Client: My target is a 4Fe-4S dicluster domain-containing protein from Thermoprotei: MRLLNLEKLLVPVGFLQISPELCKGCGFCIEFCPRNVLEFSEDVNSRGYHYPIIRKGMEMSCSACGMCQRICPDYAIYLEKVEKIPAKKVIR

My starting binder is a nanobody: QVQLVESGGGLVQAGGSLRLSCAASGYMGRENLWGWFRQAPGKEREGVAAMNFKRKRMLYADSVKGRFTISRDKGKNTVYLQMDSLKPEDTATYYCAAIRQSFSRNHLVHWGQGTQVTVSS

The two are predicted to dock like this:
């Protein structure tokens, strides 16, 4: 049996919704992301907390694992949708 | 003020086991989230396991799932990380962190000083 051609392989990519005003800045979502797609914002929300944002260039790198949503004590980040995208277009 | 102290690290051969402890020196409340994190030389710190006691929810990094187990001694304000089937790749400084969650106030994040785990091949 031949290995699958990467150009024909689809992989799930997650698209996150982040609600900055709910975030209280604990950083657990960033620390637990297995693909390291999150970082703290340079800006702060109205309460003075830095919140998670997607790192530049990693907009297609979320593997839709859901760990950030499950760990967040503020419900400030969740997996909004998942799309199947050709593997060759995904930066891990 | 709450202080977290990790213990139980050491040198172990591949395939072995260690149990890490994280003891809090003060009251953390029922609404808290605990996590174990690790940092190997030249790498960013990464999350290993977390436990939300109120939601009874445990999370594990894929690299340790099935080998590591987080648990709590309810009466002693202590969280454990049981590490089985250890691999050289698990070598790192392991940190405990806890968040005292607050509905109406800021979260308070506490970090331990870390304990070294070295797994020899």
């Amino acid at each position: 049996m031949r290995l699958l051609n990467l150009e024909k392989l689809l992989v799930p990519v997650g698209f996150l919704q982040i609600s900055p005003e709910l975030c209280k800045g604990c950083g657990f979502c960033i620390e637990f992301c297995p693909r390291n797609v999150l970082e703290f914002s340079e800006d702060v929300n109205s309460r003075g907390y830095h919140y998670p944002i997607i790192r530049k260039g990693m907009e297609m790198s979320c593997s839709a694992c859901g760990m950030c949503q499950r760990i967040c004590p503020d419900y400030a980040i969740y997996l909004e949708k998942v799309e199947k995208i050709p593997a060759k277009k995904v930066i891990r | 003020q709450v202080q977290l102290v990790e213990s139980g690290g050491g040198l172990v051969q591949a395939g072995g086991s260690l149990r890490l402890s994280c003891a809090a020196s003060g009251y953390m409340g029922r609404e808290n989230l605990w996590g174990w994190f690790r940092q190997a030389p030249g790498k960013e710190r990464e999350g290993v396991a977390a436990m939300n006691f109120k939601r009874k929810r445990m999370l594990y990094a894929d690299s340790v799932k099935g080998r590591f187990t987080i648990s709590r001694d309810k009466g002693k304000n202590t969280v454990y990380l049981q590490m089985d089937s250890l691999k050289p790749e698990d070598t790192a400084t392991y940190y405990c962190a806890a968040i005292r969650q607050s509905f109406s106030r800021n979260h308070l994040v506490h970090w331990g000083q870390g304990t070294q785990v070295t797994v020899s091949s």

Where do they meet?

Consultant: The target offers a hydrophobic helical patch of Phe28, Phe32, Met67 and Ile71, flanked by Glu31, Arg70 and loops carrying Lys24, Cys26 and Pro73. The nanobody covers it with its three CDR loops and framework, where Phe37 packs on the two phenylalanines and Arg45 forms a salt bridge with the target's Glu31. Numbering is sequential along each chain, not by an antibody scheme. Every structure and binding verdict here is a prediction from a modelled interface, not a measurement.

Client: Each step mutates the reference, meaning the best binder so far. Is Ile99 to Trp, Gln101 to Met and Asn106 to Asp an improvement or a regression?

Consultant: A predicted regression. In CDR3, Ile99 packs on the target's Cys26 and Phe28, Gln101 on its Pro73, and Asn106 hydrogen-bonds to its Tyr49. Tryptophan may be too bulky, but the variant has no reliable placement from which to read new contacts.

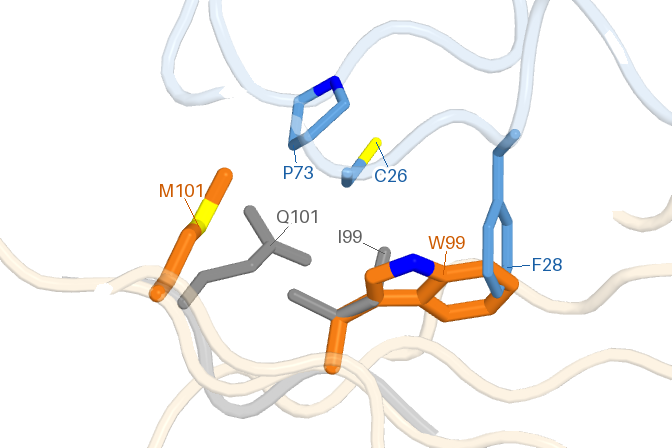
Ile99 to Trp and Gln101 to Met overlaid on the reference pose near target Cys26, Phe28 and Pro73, with old side chains gray, new ones orange and target residues blue. Only one of the repeated predictions is pictured each time, with dashes for its possible hydrogen bonds; the discussion ignores those that don't recur across predictions.

Client: I'm worried Leu33 to Trp, Leu59 to Ile and Asn106 to Asp might wreck binding. Should I be?

Consultant: Yes, binding is predicted to worsen, and the docking becomes uncertain. Leu33 in CDR1 rests on the target's Phe28, Ile71 and Pro73, and Leu59 in CDR2 on its Met67, Arg70 and Ile71. Both replacements stay hydrophobic, so shape may matter.

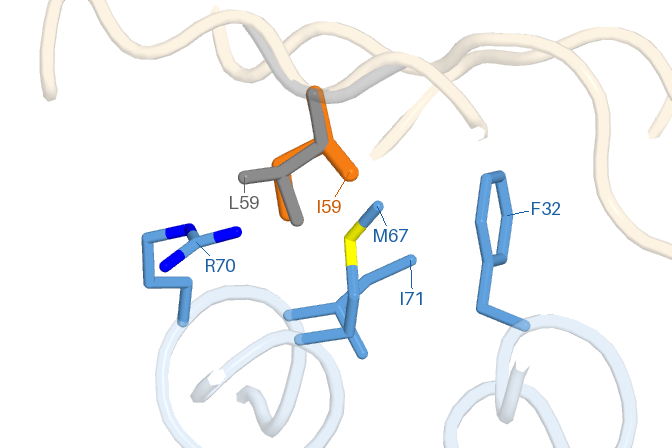
Leu59 to Ile beside target Met67, Arg70 and Ile71.

Client: Do Gly35 to Ile and Ala50 to Trp make a weaker binder?

Consultant: Yes, weaker in the prediction, with no settled pose. Gly35 in CDR1 grazes the target's Phe28, while Ala50 in CDR2 sits against its Phe32 and Ile71. Such small residues probably let the patch come close, and larger ones could hold it off.

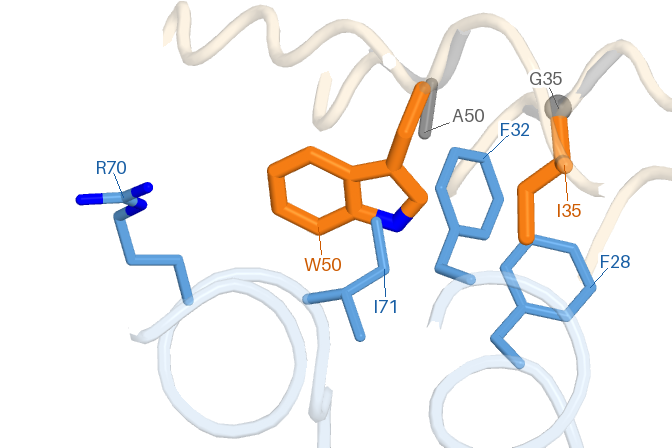
Ala50 to Trp and Gly35 to Ile overlaid near target Phe28, Phe32 and Ile71.

Client: Do Leu33 to Phe, Gly35 to Arg and Ala97 to Asn leave binding unchanged?

Consultant: No, predicted binding goes down. All three original residues touch the target's Phe28. The new arrangement is unresolved, but putting charged and polar groups against that ring could be costly.

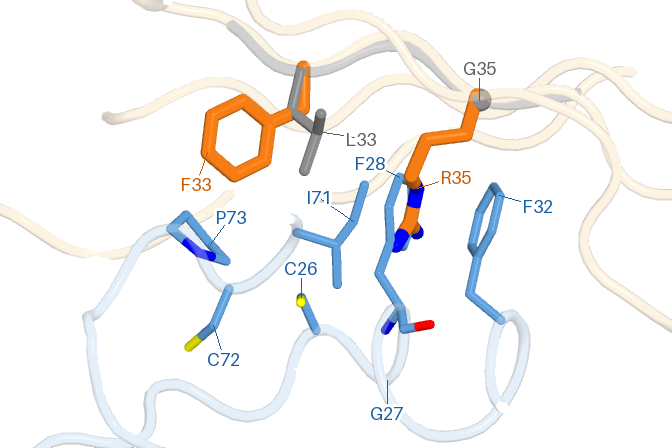
Leu33 to Phe and Gly35 to Arg overlaid near target Phe28, Ile71 and Pro73.

Client: Is Leu33 to Phe with Trp34 to Tyr and Arg55 to Leu a gain or a loss?

Consultant: A computed loss, without a trustworthy pose. Trp34 only brushes the target's Phe28, but the binder's Arg55, in CDR2, packs on and hydrogen-bonds to the target's Tyr75. Leucine's side chain cannot make that bond, though the ring at binder position 33 is also suspect.

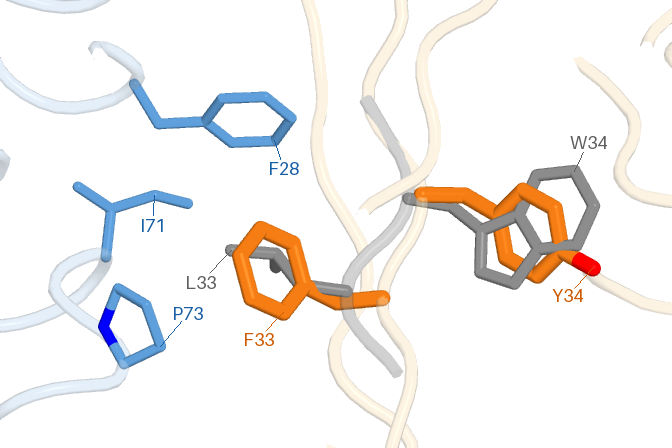
Leu33 to Phe and Trp34 to Tyr overlaid near target Phe28, Ile71 and Pro73.

Client: Should I worry about Leu59 to Arg with Ser104 to Gln?

Consultant: Yes, binding is expected to weaken, and the model cannot place the variant confidently. Ser104 in CDR3 has no lasting contact, so I suspect the loss of Leu59, whose replacement would bring positive charge beside the target's Arg70.

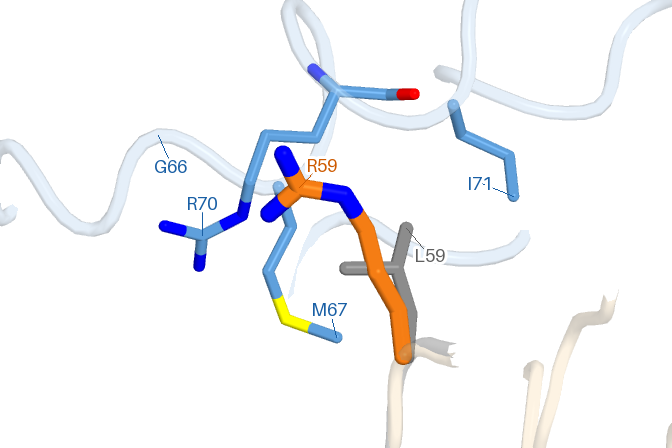
Leu59 to Arg overlaid near target Met67, Arg70 and Ile71.

Client: Would Gly35 to Ser, Arg105 to Trp and His107 to Val weaken the binder?

Consultant: Yes, the prediction is weaker binding and an uncertain pose. In CDR3, Arg105 skims the target's Lys24, while His107 packs there and hydrogen-bonds to its Asp74. Valine gives up that bond, and even serine might crowd binder position 35.

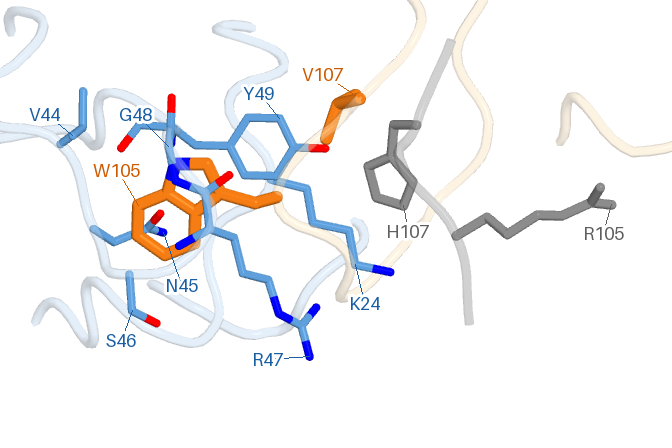
Arg105 to Trp and His107 to Val overlaid near target Lys24, Arg47 and Tyr49.

Client: Does binding stay the same with Asn106 to Tyr and His107 to Phe?

Consultant: No, modelled binding drops. These residues hydrogen-bond to the target's Tyr49 and Asp74, respectively. Larger rings may suit this polar edge poorly, but no dependable structure emerges to confirm it.

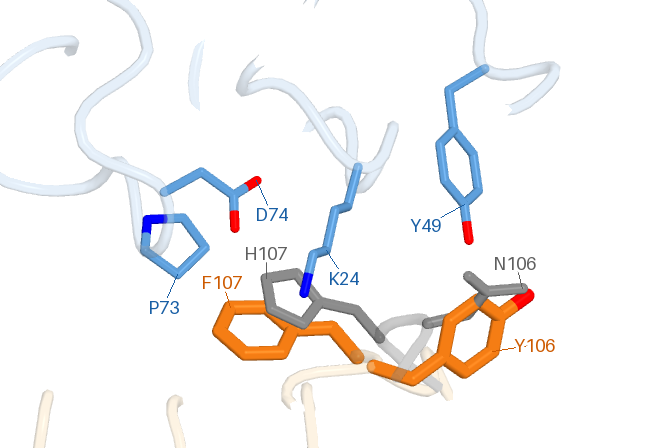
His107 to Phe and Asn106 to Tyr overlaid near target Lys24, Tyr49 and Asp74.

Client: Is Arg57 to Met, Asn106 to Ser and Val109 to Arg an improvement or a regression?

Consultant: A large predicted improvement, so all three enter the reference. In CDR2, Met57 packs on the target's Arg70, which Arg57 hardly reaches, and the swap plausibly relieves charge repulsion. In CDR3, Arg109 keeps valine's packing on the target's Cys26 and adds a hydrogen bond to its backbone. Ser106 lets go of the target's Tyr49, so that contact looks dispensable.

Elsewhere, the binder's Asn52 gains hydrogen bonds to the target backbone at Arg70 and Ile71, and the binder's Arg55 trades its bond to Tyr75 for one to the backbone of Gln69. No single mutation can take the credit.

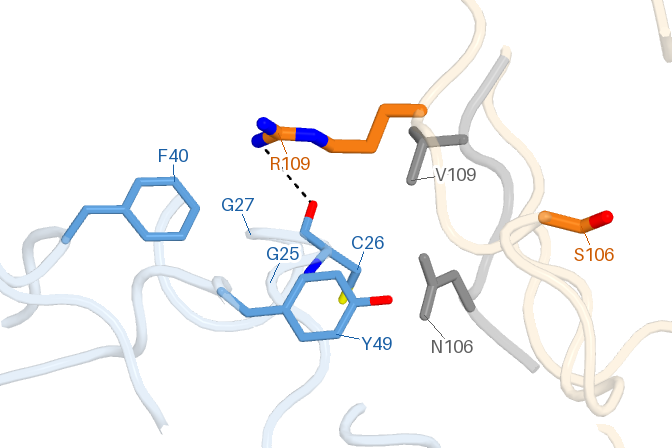
Val109 to Arg and Asn106 to Ser beside target Cys26, Gly27 and Tyr49.

Client: Could Arg30 to Ser, Gln101 to Asp and Arg109 to Ile wreck binding?

Consultant: Yes, it is predicted to worsen sharply, with no clear docking. The binder's Arg30 has no steady contact, and Gln101 now touches only lightly. The likeliest cost is Arg109's bond to the target's Cys26 backbone, which isoleucine, like the original valine, cannot supply.

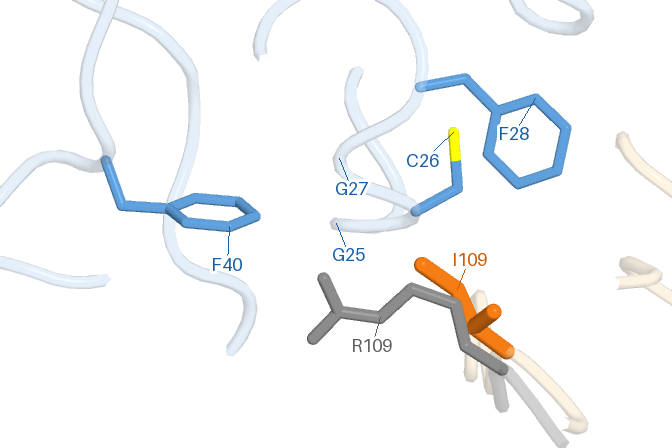
Arg109 to Ile overlaid near target Cys26, Gly27 and Phe28.

Client: Do Asn52 to Gln, Arg55 to Lys and Leu59 to Gly make it weaker?

Consultant: Yes, far weaker by prediction, and the pose is in doubt. Glutamine and lysine retain the chemistry but alter the geometry, which may break the bonds to the target backbone from Gln69 to Ile71. Glycine also strips away Leu59's packing, so the causes are entangled.

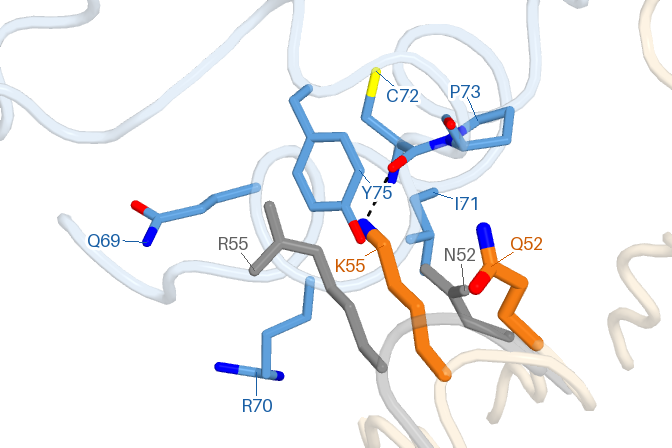
Arg55 to Lys and Asn52 to Gln beside target Gln69, Arg70, Ile71 and Tyr75.

Client: Do Gly35 to Lys and Ile99 to Gly leave binding unchanged?

Consultant: No, computed binding falls steeply, and no firm pose remains. Lysine could force a charge against the target's Phe28, while glycine removes the side chain covering that ring and the target's Cys26.

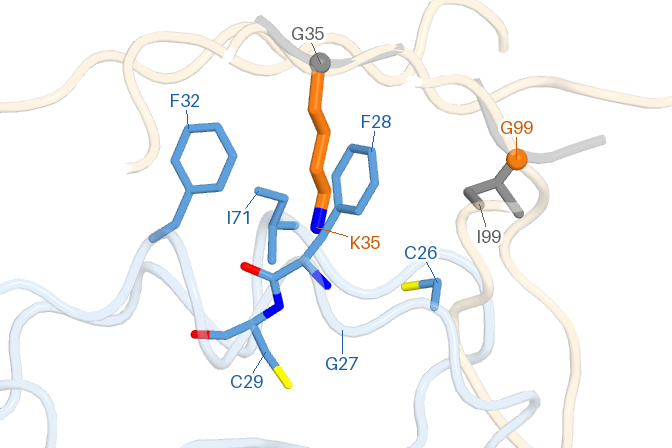
Gly35 to Lys and Ile99 to Gly overlaid near target Cys26, Phe28 and Phe32.

Client: Is Trp34 to Val with Ser106 to Pro better or worse?

Consultant: Better, the model predicts, and both join the reference. Pro106 packs on the target's Lys24, where serine has no stable contact, and it may stiffen CDR3. Val34 grazes the target's Phe28 just as tryptophan does, while the binder's Asn32 gains packing on the target's Pro73. Either mutation could be responsible.

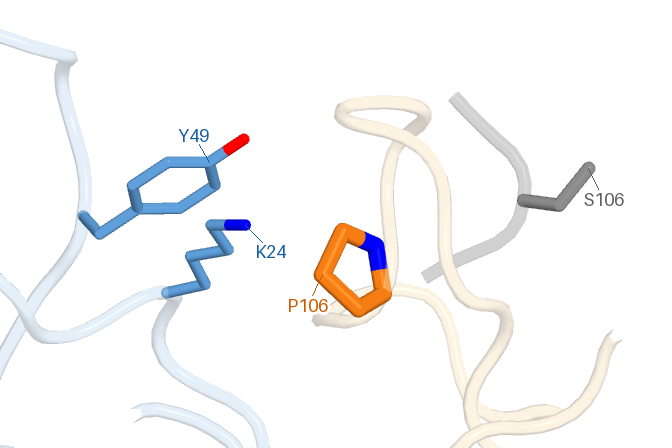
Ser106 to Pro near target Lys24 and Tyr49, with the old binder overlaid on the new pose.

Client: I'm worried about Val34 to Ile, Asn52 to Asp and Arg55 to Gly. Should I be?

Consultant: Yes, predicted binding is much worse, with no convincing placement. The binder's Arg55 now bonds to the target backbone at Gln69 and Cys72 and packs on Arg70 and Tyr75, all beyond glycine's reach. Aspartate, unlike Asn52, cannot donate side-chain hydrogen bonds to backbone carbonyls. Both seem likelier causes than the modest change to Val34.

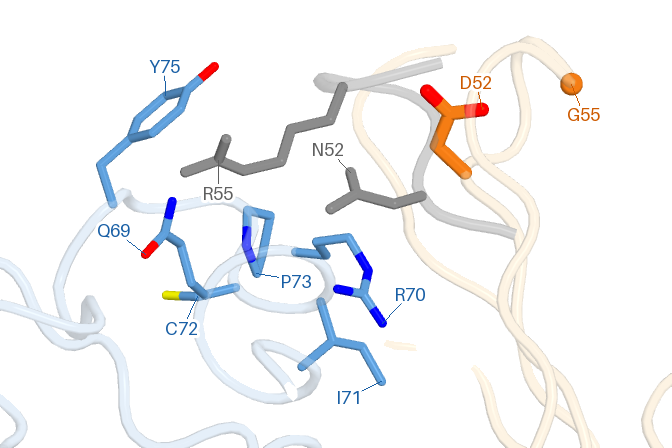
Arg55 to Gly and Asn52 to Asp overlaid near target Gln69, Arg70, Ile71 and Cys72.

Client: Would Leu33 to Ser and Arg55 to Gln make a weaker binder?

Consultant: Yes, a far weaker one in the model, and its docking is unreliable. Serine offers little to the target's Phe28, Ile71 and Pro73. Glutamine can hydrogen-bond, but probably lacks the reach and forked tip that let arginine bridge the target's Gln69 and Cys72.

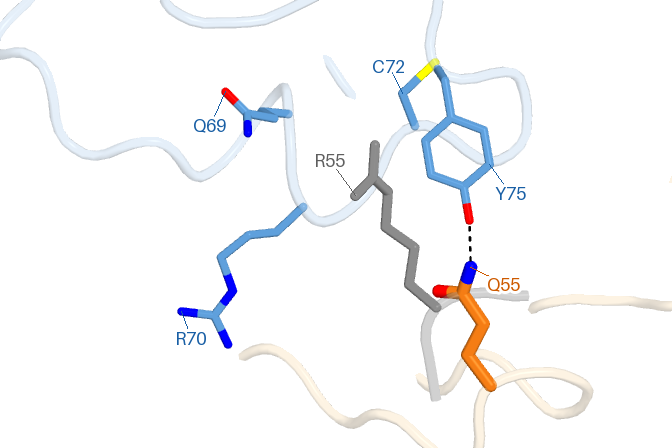
Arg55 to Gln beside target Gln69, Arg70, Cys72 and Tyr75.

Client: Do Gly29 to Ser, Gln101 to Glu and Phe103 to Gly leave binding unchanged?

Consultant: Yes, predicted binding is about the same, so the reference stays. Binder position 29 makes no steady contact either way, and Glu101 skims the target's Lys24 as glutamine does. Gly103 loses phenylalanine's packing on that lysine and only brushes the target's Tyr49, suggesting that this rim is forgiving.

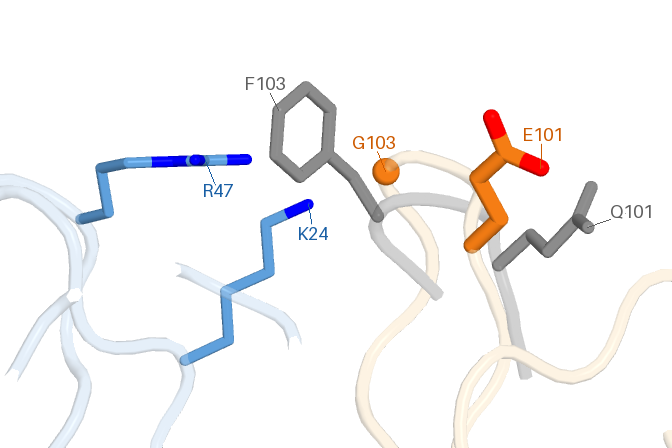
Phe103 to Gly and Gln101 to Glu beside target Lys24 and Arg47.

Client: Is Gly35 to Glu with Lys54 to Tyr an improvement or a regression?

Consultant: A large predicted regression, leaving the pose undetermined. Lys54 in CDR2 packs on the target's Pro73 and hydrogen-bonds to its backbone, which a rigid ring may not reproduce. Glutamate could also crowd the target's Phe28, like other replacements for Gly35.

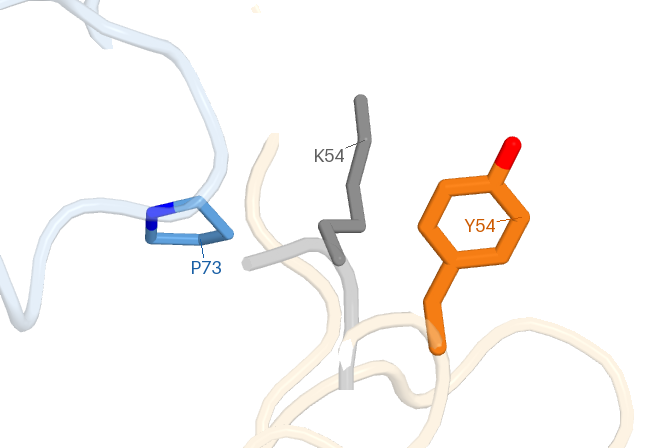
Lys54 to Tyr overlaid near target Pro73.

Client: Might Leu33 to Tyr and His107 to Gln wreck binding?

Consultant: Yes, it is expected to worsen greatly, with no credible pose. His107 has no steady contact in this reference, which points toward Leu33. Tyrosine may fit poorly among the target's Phe28, Ile71 and Pro73, although an indirect role for the histidine remains possible.

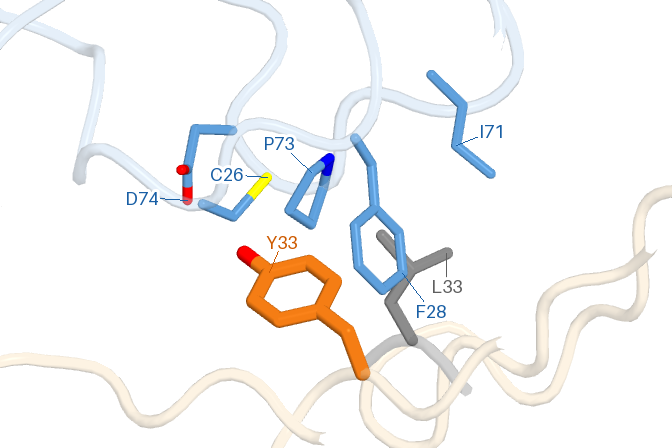
Leu33 to Tyr beside target Phe28, Ile71 and Pro73.

Client: Which design comes out best?

Consultant: The one carrying Trp34 to Val, Arg57 to Met, Asn106 to Pro and Val109 to Arg. It is predicted to bind far better than the start, with moderate confidence in its interface: QVQLVESGGGLVQAGGSLRLSCAASGYMGRENLVGWFRQAPGKEREGVAAMNFKRKMMLYADSVKGRFTISRDKGKNTVYLQMDSLKPEDTATYYCAAIRQSFSRPHLRHWGQGTQVTVSS

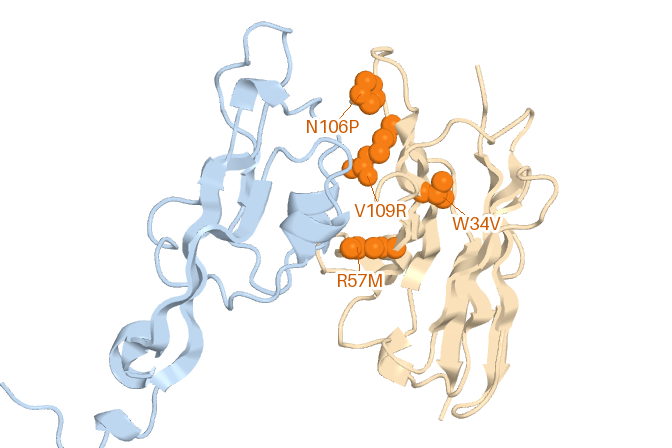
The final complex, with the target pale blue, the binder pale orange and side chains that differ from the start as orange spheres.

Client: So what does this target want from a binder?

Consultant: The predictions favor close hydrophobic cover over the target's Phe28, Phe32 and Ile71. On the binder, that means leucines at 33 and 59, Phe37, Ile99, and small residues at Gly35, Ala50 and Ala97.

Around that core, they favor hydrogen-bond donors that reach the target backbone: Asn52, Lys54 and Arg55 along the stretch from Gln69 to Pro73, and Arg109 at Cys26. The framework's Arg45 and Gly47 hold the target's Glu31. Uncharged Met57 suits its Arg70, and Pro106 its Lys24, while binder positions 29, 101 and 103 appear more tolerant.

They argue against any side chain at binder position 35, rings or serine at 33, drastic size changes at 50 or 99, and replacing Leu59 or the backbone-binding donors, even conservatively. Since every step combines mutations, each preference is an inference.